A helical minibinder against an SgcJ/EcaC family oxidoreductase

The starting design is a 79-residue minibinder that lays its second helix across strands, loops and helices of its target, an SgcJ/EcaC family oxidoreductase from Glaciibacter flavus. All structures and outcomes here are computed rather than measured, and real binding may differ.

Target sequence: MNRQNDTAAITKVLADQYAAWANGDADAFVIDYAEGATVIMPGTYRRNREEIRAGMADSFASYLAGSTVRDEVQDIRFLDADNAIAISRAGVLFAGEIEVPTGRFINATWVLRRQNERWLVEAYHNSPVAAGSL

Starting design: SPEQMAKTRAYLPIFLAQVKELFEKLQQKIRDYAKEHGIDLKNTGNLSNNANEFLYYAILDFEATVQERKKEFLRKVAE

Co-folded model of the target and the binder:
């Protein structure tokens, strides 16, 4: 499989999980996560796929209900045939909002590994694009 | 300049009132979340991953909106 096909597959992994987000579907959200995948953001460390699924299920039932994510892949680079880093810029659009305010965007680093002809998320980390003190 | 100083005196109170309103809205979001999840806001030494996730996004939204209002204020002073 060539790099163009792998780039499209990785892009689809990210897009599919944000489609699951828009549906509030935590099981679908983690379908392309490795069992040992991690998610880290300020104050939060989820240590595996089931912990990610359970946390997202709770958030989809609560403050994320009706939310979507505006995500733009900025770069995908391959460390080797089976390992990639993706960079995206994303913002949560809460229920009733039309546009993500510029200052709400985050930068995300994704580590993905190809296993059995599937690209799986191994790690995700984000931080705010606009790091500011008030 | 004297003109910019006059505009600062006119627009700064408006900006500060906007920040106060935004901070009050953030406080209400936090109280609502805490009530929904049985969190005692007087004893927050060990918040869950989900509570920290909520705070992360809530504070990010507050900060982003304050920065938008700050830009508007500075633009008004510079006009």

At one end of the interface, binder residues Asn49, Asn50, Asn52 and Glu53 form a hydrogen-bond network around target Gly43 to Arg46. Binder Phe54, Tyr56, Tyr57 and Leu60 make up a more hydrophobic middle, and beyond them Asp61 pairs with target Arg104. Each design is made from the best one so far, the parent sequence, and compared with it.

The first design combines E53H, F54W and V66I. Binder Glu53 forms a salt bridge with target Arg46 and hydrogen bonds with Ser59 and Tyr63, while Phe54 leans on target Tyr63 and Val66 on target Leu134. Predicted affinity falls sharply, and the binder can no longer be placed reliably. Losing the carboxylate is a plausible cause, although the larger residues at 54 and 66 may contribute.

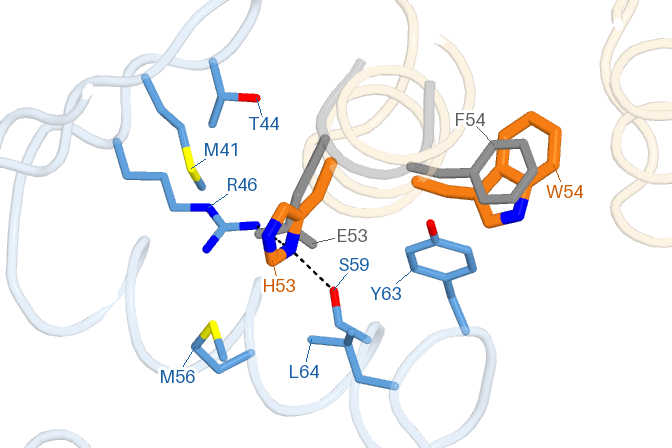
E53H and F54W near target Arg46, Ser59 and Tyr63, with old side chains gray, new ones orange and target residues blue. Throughout, dashed lines are the polar contacts of just the one model drawn; only those that persist from model to model count as bonds in the text.

N50R replaces binder Asn50, which hydrogen-bonds to target Arg46 and the backbone of Gly55. The edit is expected to hurt badly. No dependable arrangement of the complex emerges, perhaps because a long, positive side chain fits poorly against the target backbone and beside another arginine.

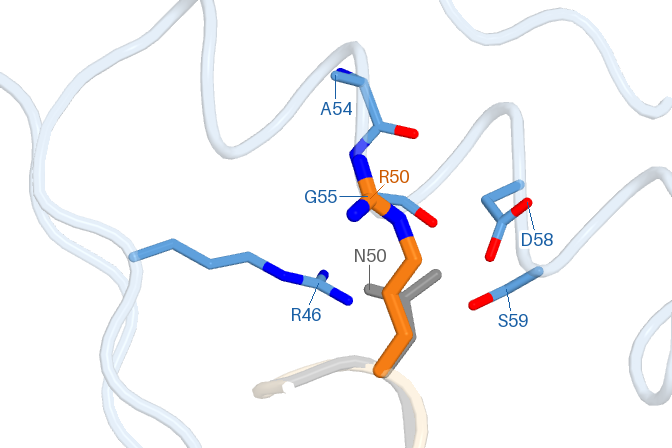
N50R beside target Arg46, Gly55 and Asp58.

N50L exchanges the same amide, with its bonds to target Arg46 and Gly55, for a hydrocarbon of similar size. Again predicted affinity drops steeply, and the binder's position becomes uncertain. The leucine side chain cannot form hydrogen bonds, which suggests that roughly matching the size of asparagine is insufficient.

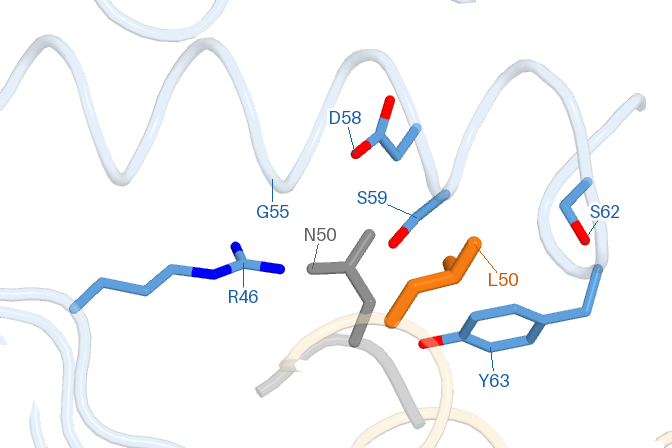
N50L with target Arg46, Gly55 and Ser59.

The next design carries A6E, Y56F and Y57F. Binder Ala6 has no steady partner. Tyr56 rests against target Met41, Pro42 and Pro128 and hydrogen-bonds to Asn126, while Tyr57 meets target Tyr63 and Val92. Together the edits are expected to hurt. Glu6 stays out of contact, Phe56 trades target Asn126 for Ile106, and Phe57 adds target Met41 and Phe94. The extra nonpolar contact may not repay the loss of both hydroxyls, but no edit is isolated.

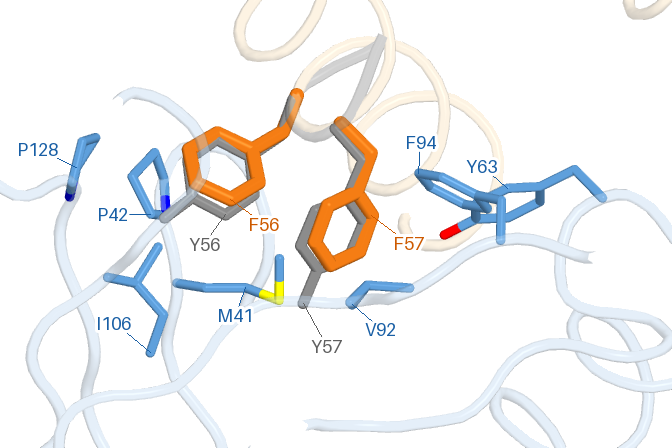
Y56F and Y57F among target Met41, Tyr63, Phe94 and Ile106.

E53D shortens the binder acid that links target Arg46, Ser59 and Tyr63. Predicted affinity falls. Asp53 keeps the salt bridge but meets target Met41 and Thr44 in place of Ser59 and Tyr63. Binder Asn49 loses its backbone bond to target Thr44, and Asn50 leaves target Gly55 for Asp58. The reach of glutamate therefore seems to matter even when charge is preserved.

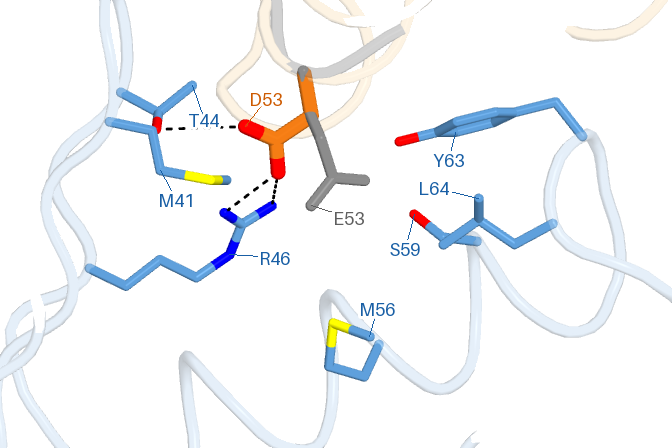
E53D amid target Thr44, Arg46, Ser59 and Tyr63.

E36D, N49H and E68Q come together. Binder Glu36 and Glu68 only graze target Ser62 and Thr102, respectively, whereas Asn49 bonds through its backbone to target Thr44 and also engages the backbone of Tyr45. A large loss of affinity is predicted, with no well-defined binding mode. A ring at 49 may disturb the close fit to this strand, though the other edits cannot be excluded.

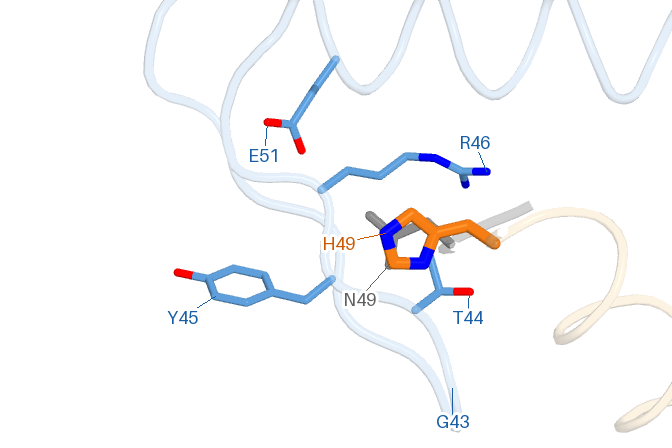
N49H alongside target Thr44, Tyr45 and Arg46.

H37K alters the binder's first helix, where His37 lightly brushes target Ser62. Predicted affinity rises. Lys37 forms a salt bridge with target Asp58, and binder Asn50 now also touches and hydrogen-bonds to that aspartate. A flexible, positive side chain probably lets the first helix extend the polar network. This design becomes the parent sequence.

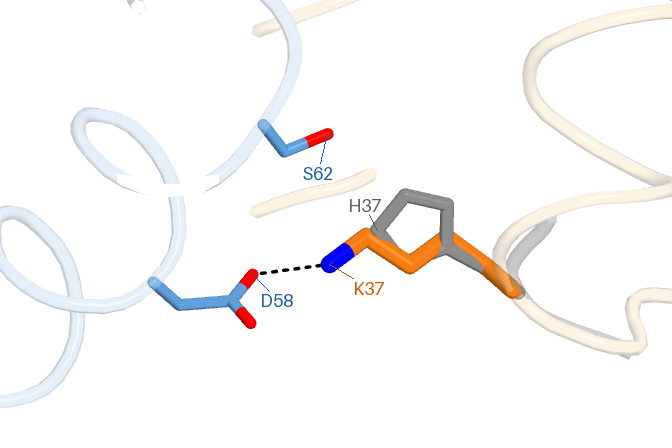
H37K with target Asp58 and Ser62.

E63T, T65H and K71E change three binder residues that lack steady target contacts in this parent, although Glu63 met target Leu134 in the starting design. The combination is expected to help greatly. Thr63 sits against target Leu134, His65 skims target Pro101 and Arg104, and Glu71 has no regular partner. Binder Asp61 and Ala64 gain contact with Arg104, and Glu53 adds a backbone bond to target Thr44. Threonine may suit a leucine neighbour better than glutamate does, but the credit cannot be divided. All three edits join H37K in the parent sequence.

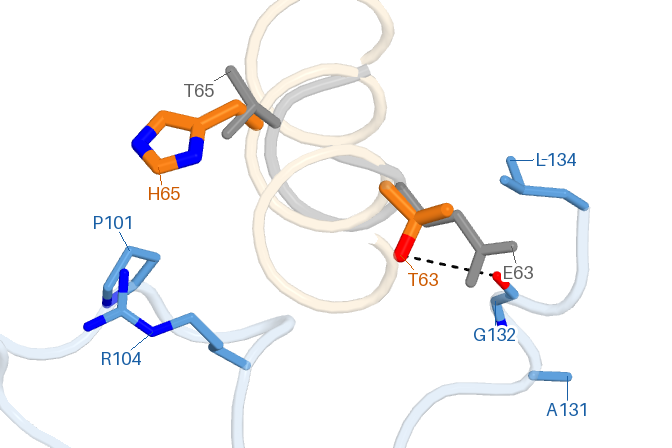
E63T and T65H near target Pro101, Arg104 and Leu134.

N50D, Y56F and H65R follow. Binder Asn50 now bonds to target Arg46, Gly55, Asp58 and Ser59, Tyr56 bonds to target Asn126, and His65 lies at the margin of target Pro101 and Arg104. Predicted affinity is essentially unchanged, and the parent is retained. Asp50 pairs with target Arg46 but approaches the like charge of Asp58, while Arg65 pairs with target Glu97 but approaches Arg104. Phe56 again exchanges Asn126 for Ile106, and binder Glu53 releases target Ser59 and Tyr63 as binder Tyr33 and Phe54 gain contacts with that tyrosine. Gains and losses plausibly cancel.

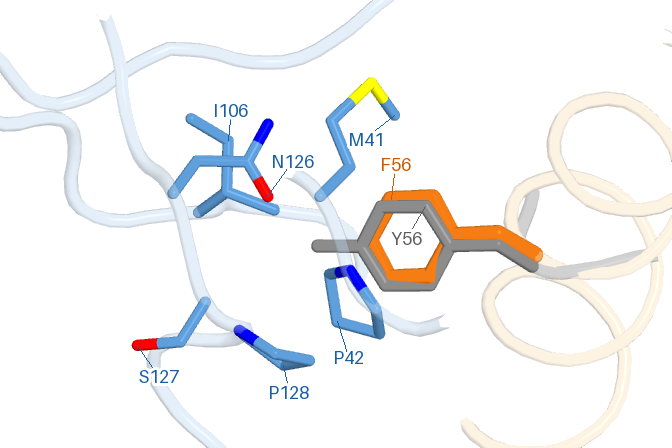
Y56F among target Met41, Pro42, Ile106 and Asn126.

N50M puts a flexible, nonpolar side chain where the binder's asparagine ties together target Arg46, Gly55, Asp58 and Ser59. This is expected to hurt. Met50 finds no lasting contact, and binder Glu36 loses a hydrogen bond to target Ser62. As with leucine, the likely difficulty is that the side chain offers little to these polar partners.

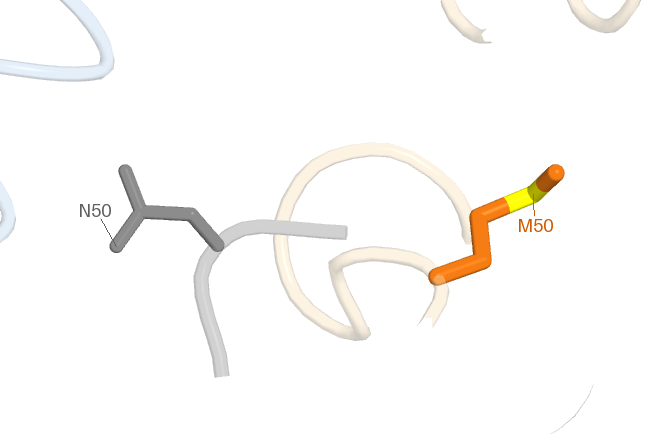
N50M, with the old binder overlaid on the new pose and no target residue near enough to draw.

Another design joins Y33R, N50Q and N52Y. Binder Tyr33 makes glancing contact with target Ser62 and Tyr63, Asn50 holds its polar network, and Asn52 nestles against target Gly43, bonding to its backbone. Predicted affinity falls far below the parent's, and the complex has no trustworthy geometry. Both asparagine sites may be too tight for larger residues, although the new charge at 33 could also matter.

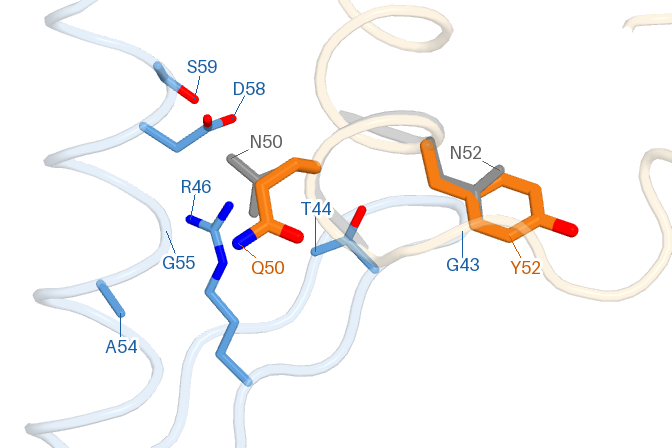
N50Q and N52Y near target Gly43, Arg46 and Gly55.

N49Q lengthens the binder amide that lies along target Thr44 and Tyr45. The edit is expected to make little difference and is not kept. Gln49 still touches Thr44 and bonds to the Tyr45 backbone, though the backbone bonds from binder positions 49 and 53 to Thr44 disappear. Keeping an amide apparently preserves enough of the interaction.

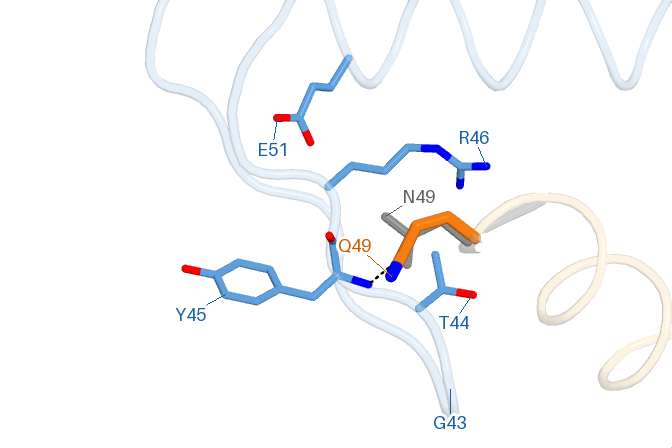
N49Q next to target Thr44 and Tyr45.

N49D, N50S and Y56K alter both the binder amides that engage target Thr44 to Arg46 and the ring that contacts target Met41, Pro42, Asn126 and Pro128. The expected harm is severe, leaving the binder without a credible placement. Disturbing the hydrogen-bond network while putting a charge into a largely nonpolar site could explain this, but the separate costs are unknown.

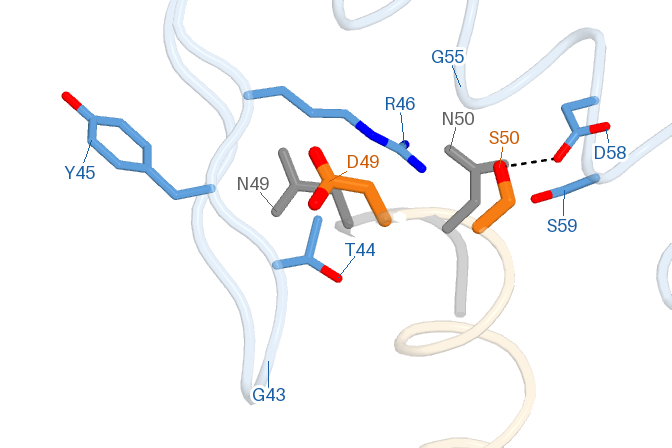
N49D and N50S with target Thr44, Tyr45, Arg46 and Asp58.

Y56W enlarges the binder ring seated among target Met41, Pro42, Asn126 and Pro128. Predicted affinity declines. Trp56 retains only the prolines, and binder Glu53 loses its backbone bond to target Thr44, although Tyr57 gains target Phe94. The indole is probably too broad to sit as tyrosine does.

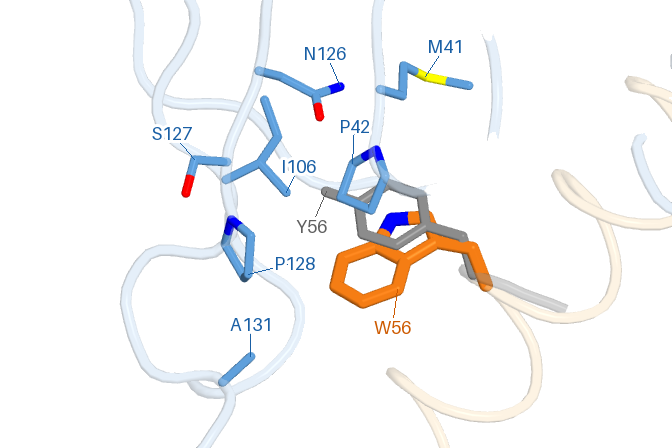
Y56W among target Met41, Pro42, Asn126 and Pro128.

Y57W makes the same exchange at binder Tyr57, which lies against target Tyr63 and Val92. Predicted affinity holds about level, so the parent stands. Trp57 keeps both partners and reaches target Ile106, while binder Asn50 loses its hold on target Gly55 and Ser59. This site appears to have room for a larger ring, with the added contact perhaps offset in the polar network.

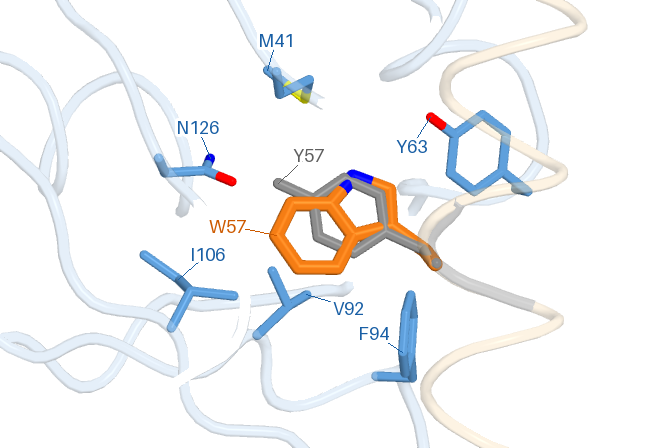
Y57W beside target Tyr63, Val92 and Ile106.

Y56L, H65E and E68L replace the binder tyrosine that reaches target Met41, Pro42, Asn126 and Pro128, along with two residues in faint contact around target Pro101. The set is expected to hurt considerably. Leu56 touches only Pro42, neither Glu65 nor Leu68 has a steady partner, and binder Asp61 fits less closely against target Arg104. An underfilled aromatic site is a reasonable explanation, though Y56L is not tested alone.

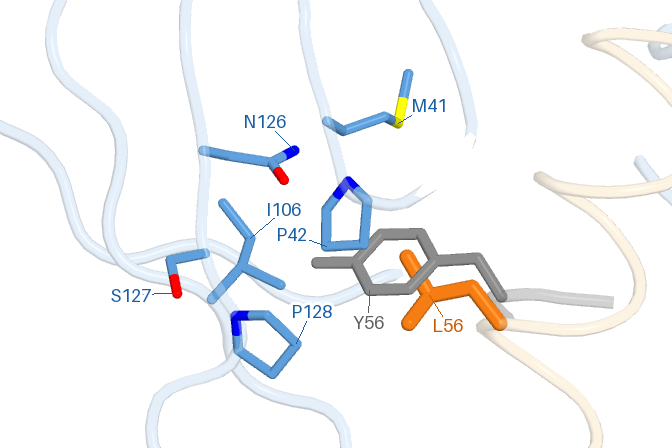
Y56L with target Met41, Pro42 and Pro128.

The best design overall carries H37K, E63T, T65H and K71E. Its interface is modelled with confidence, and its predicted affinity is far above that of the starting design.

Final design: SPEQMAKTRAYLPIFLAQVKELFEKLQQKIRDYAKEKGIDLKNTGNLSNNANEFLYYAILDFTAHVQERKEEFLRKVAE

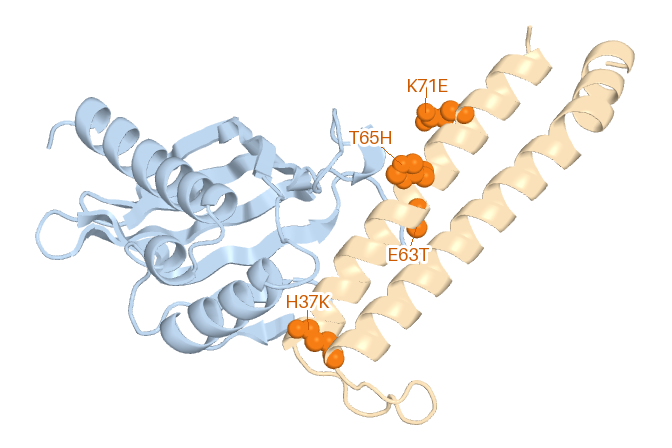
The final complex, with the target pale blue, the binder pale orange and the side chains changed from the start as orange spheres.

Against this target, the predictions favor a closely fitted polar cluster on the binder: an amide at 49 for target Thr44 and Tyr45, asparagine at 50 between target Arg46 and Asp58, and glutamate at 53, long enough to reach target Ser59 and Tyr63. Asn52 is retained against target Gly43, though never varied alone. In the middle they favor tyrosine at binder position 56, for nonpolar contact and a bond to target Asn126, and tyrosine or tryptophan at 57, flanked by the retained Phe54 and Leu60.

The predicted gains lie at the edges, with binder Lys37 facing target Asp58, and with Thr63, His65 and Glu71 as a set, beyond the salt bridge from binder Asp61 to target Arg104. The predictions disfavor nonpolar residues or arginine at binder position 50, a shorter acid at 53 and tryptophan at 56, and, less certainly because other edits accompany them, histidine at 49 and nonaromatic residues at 56.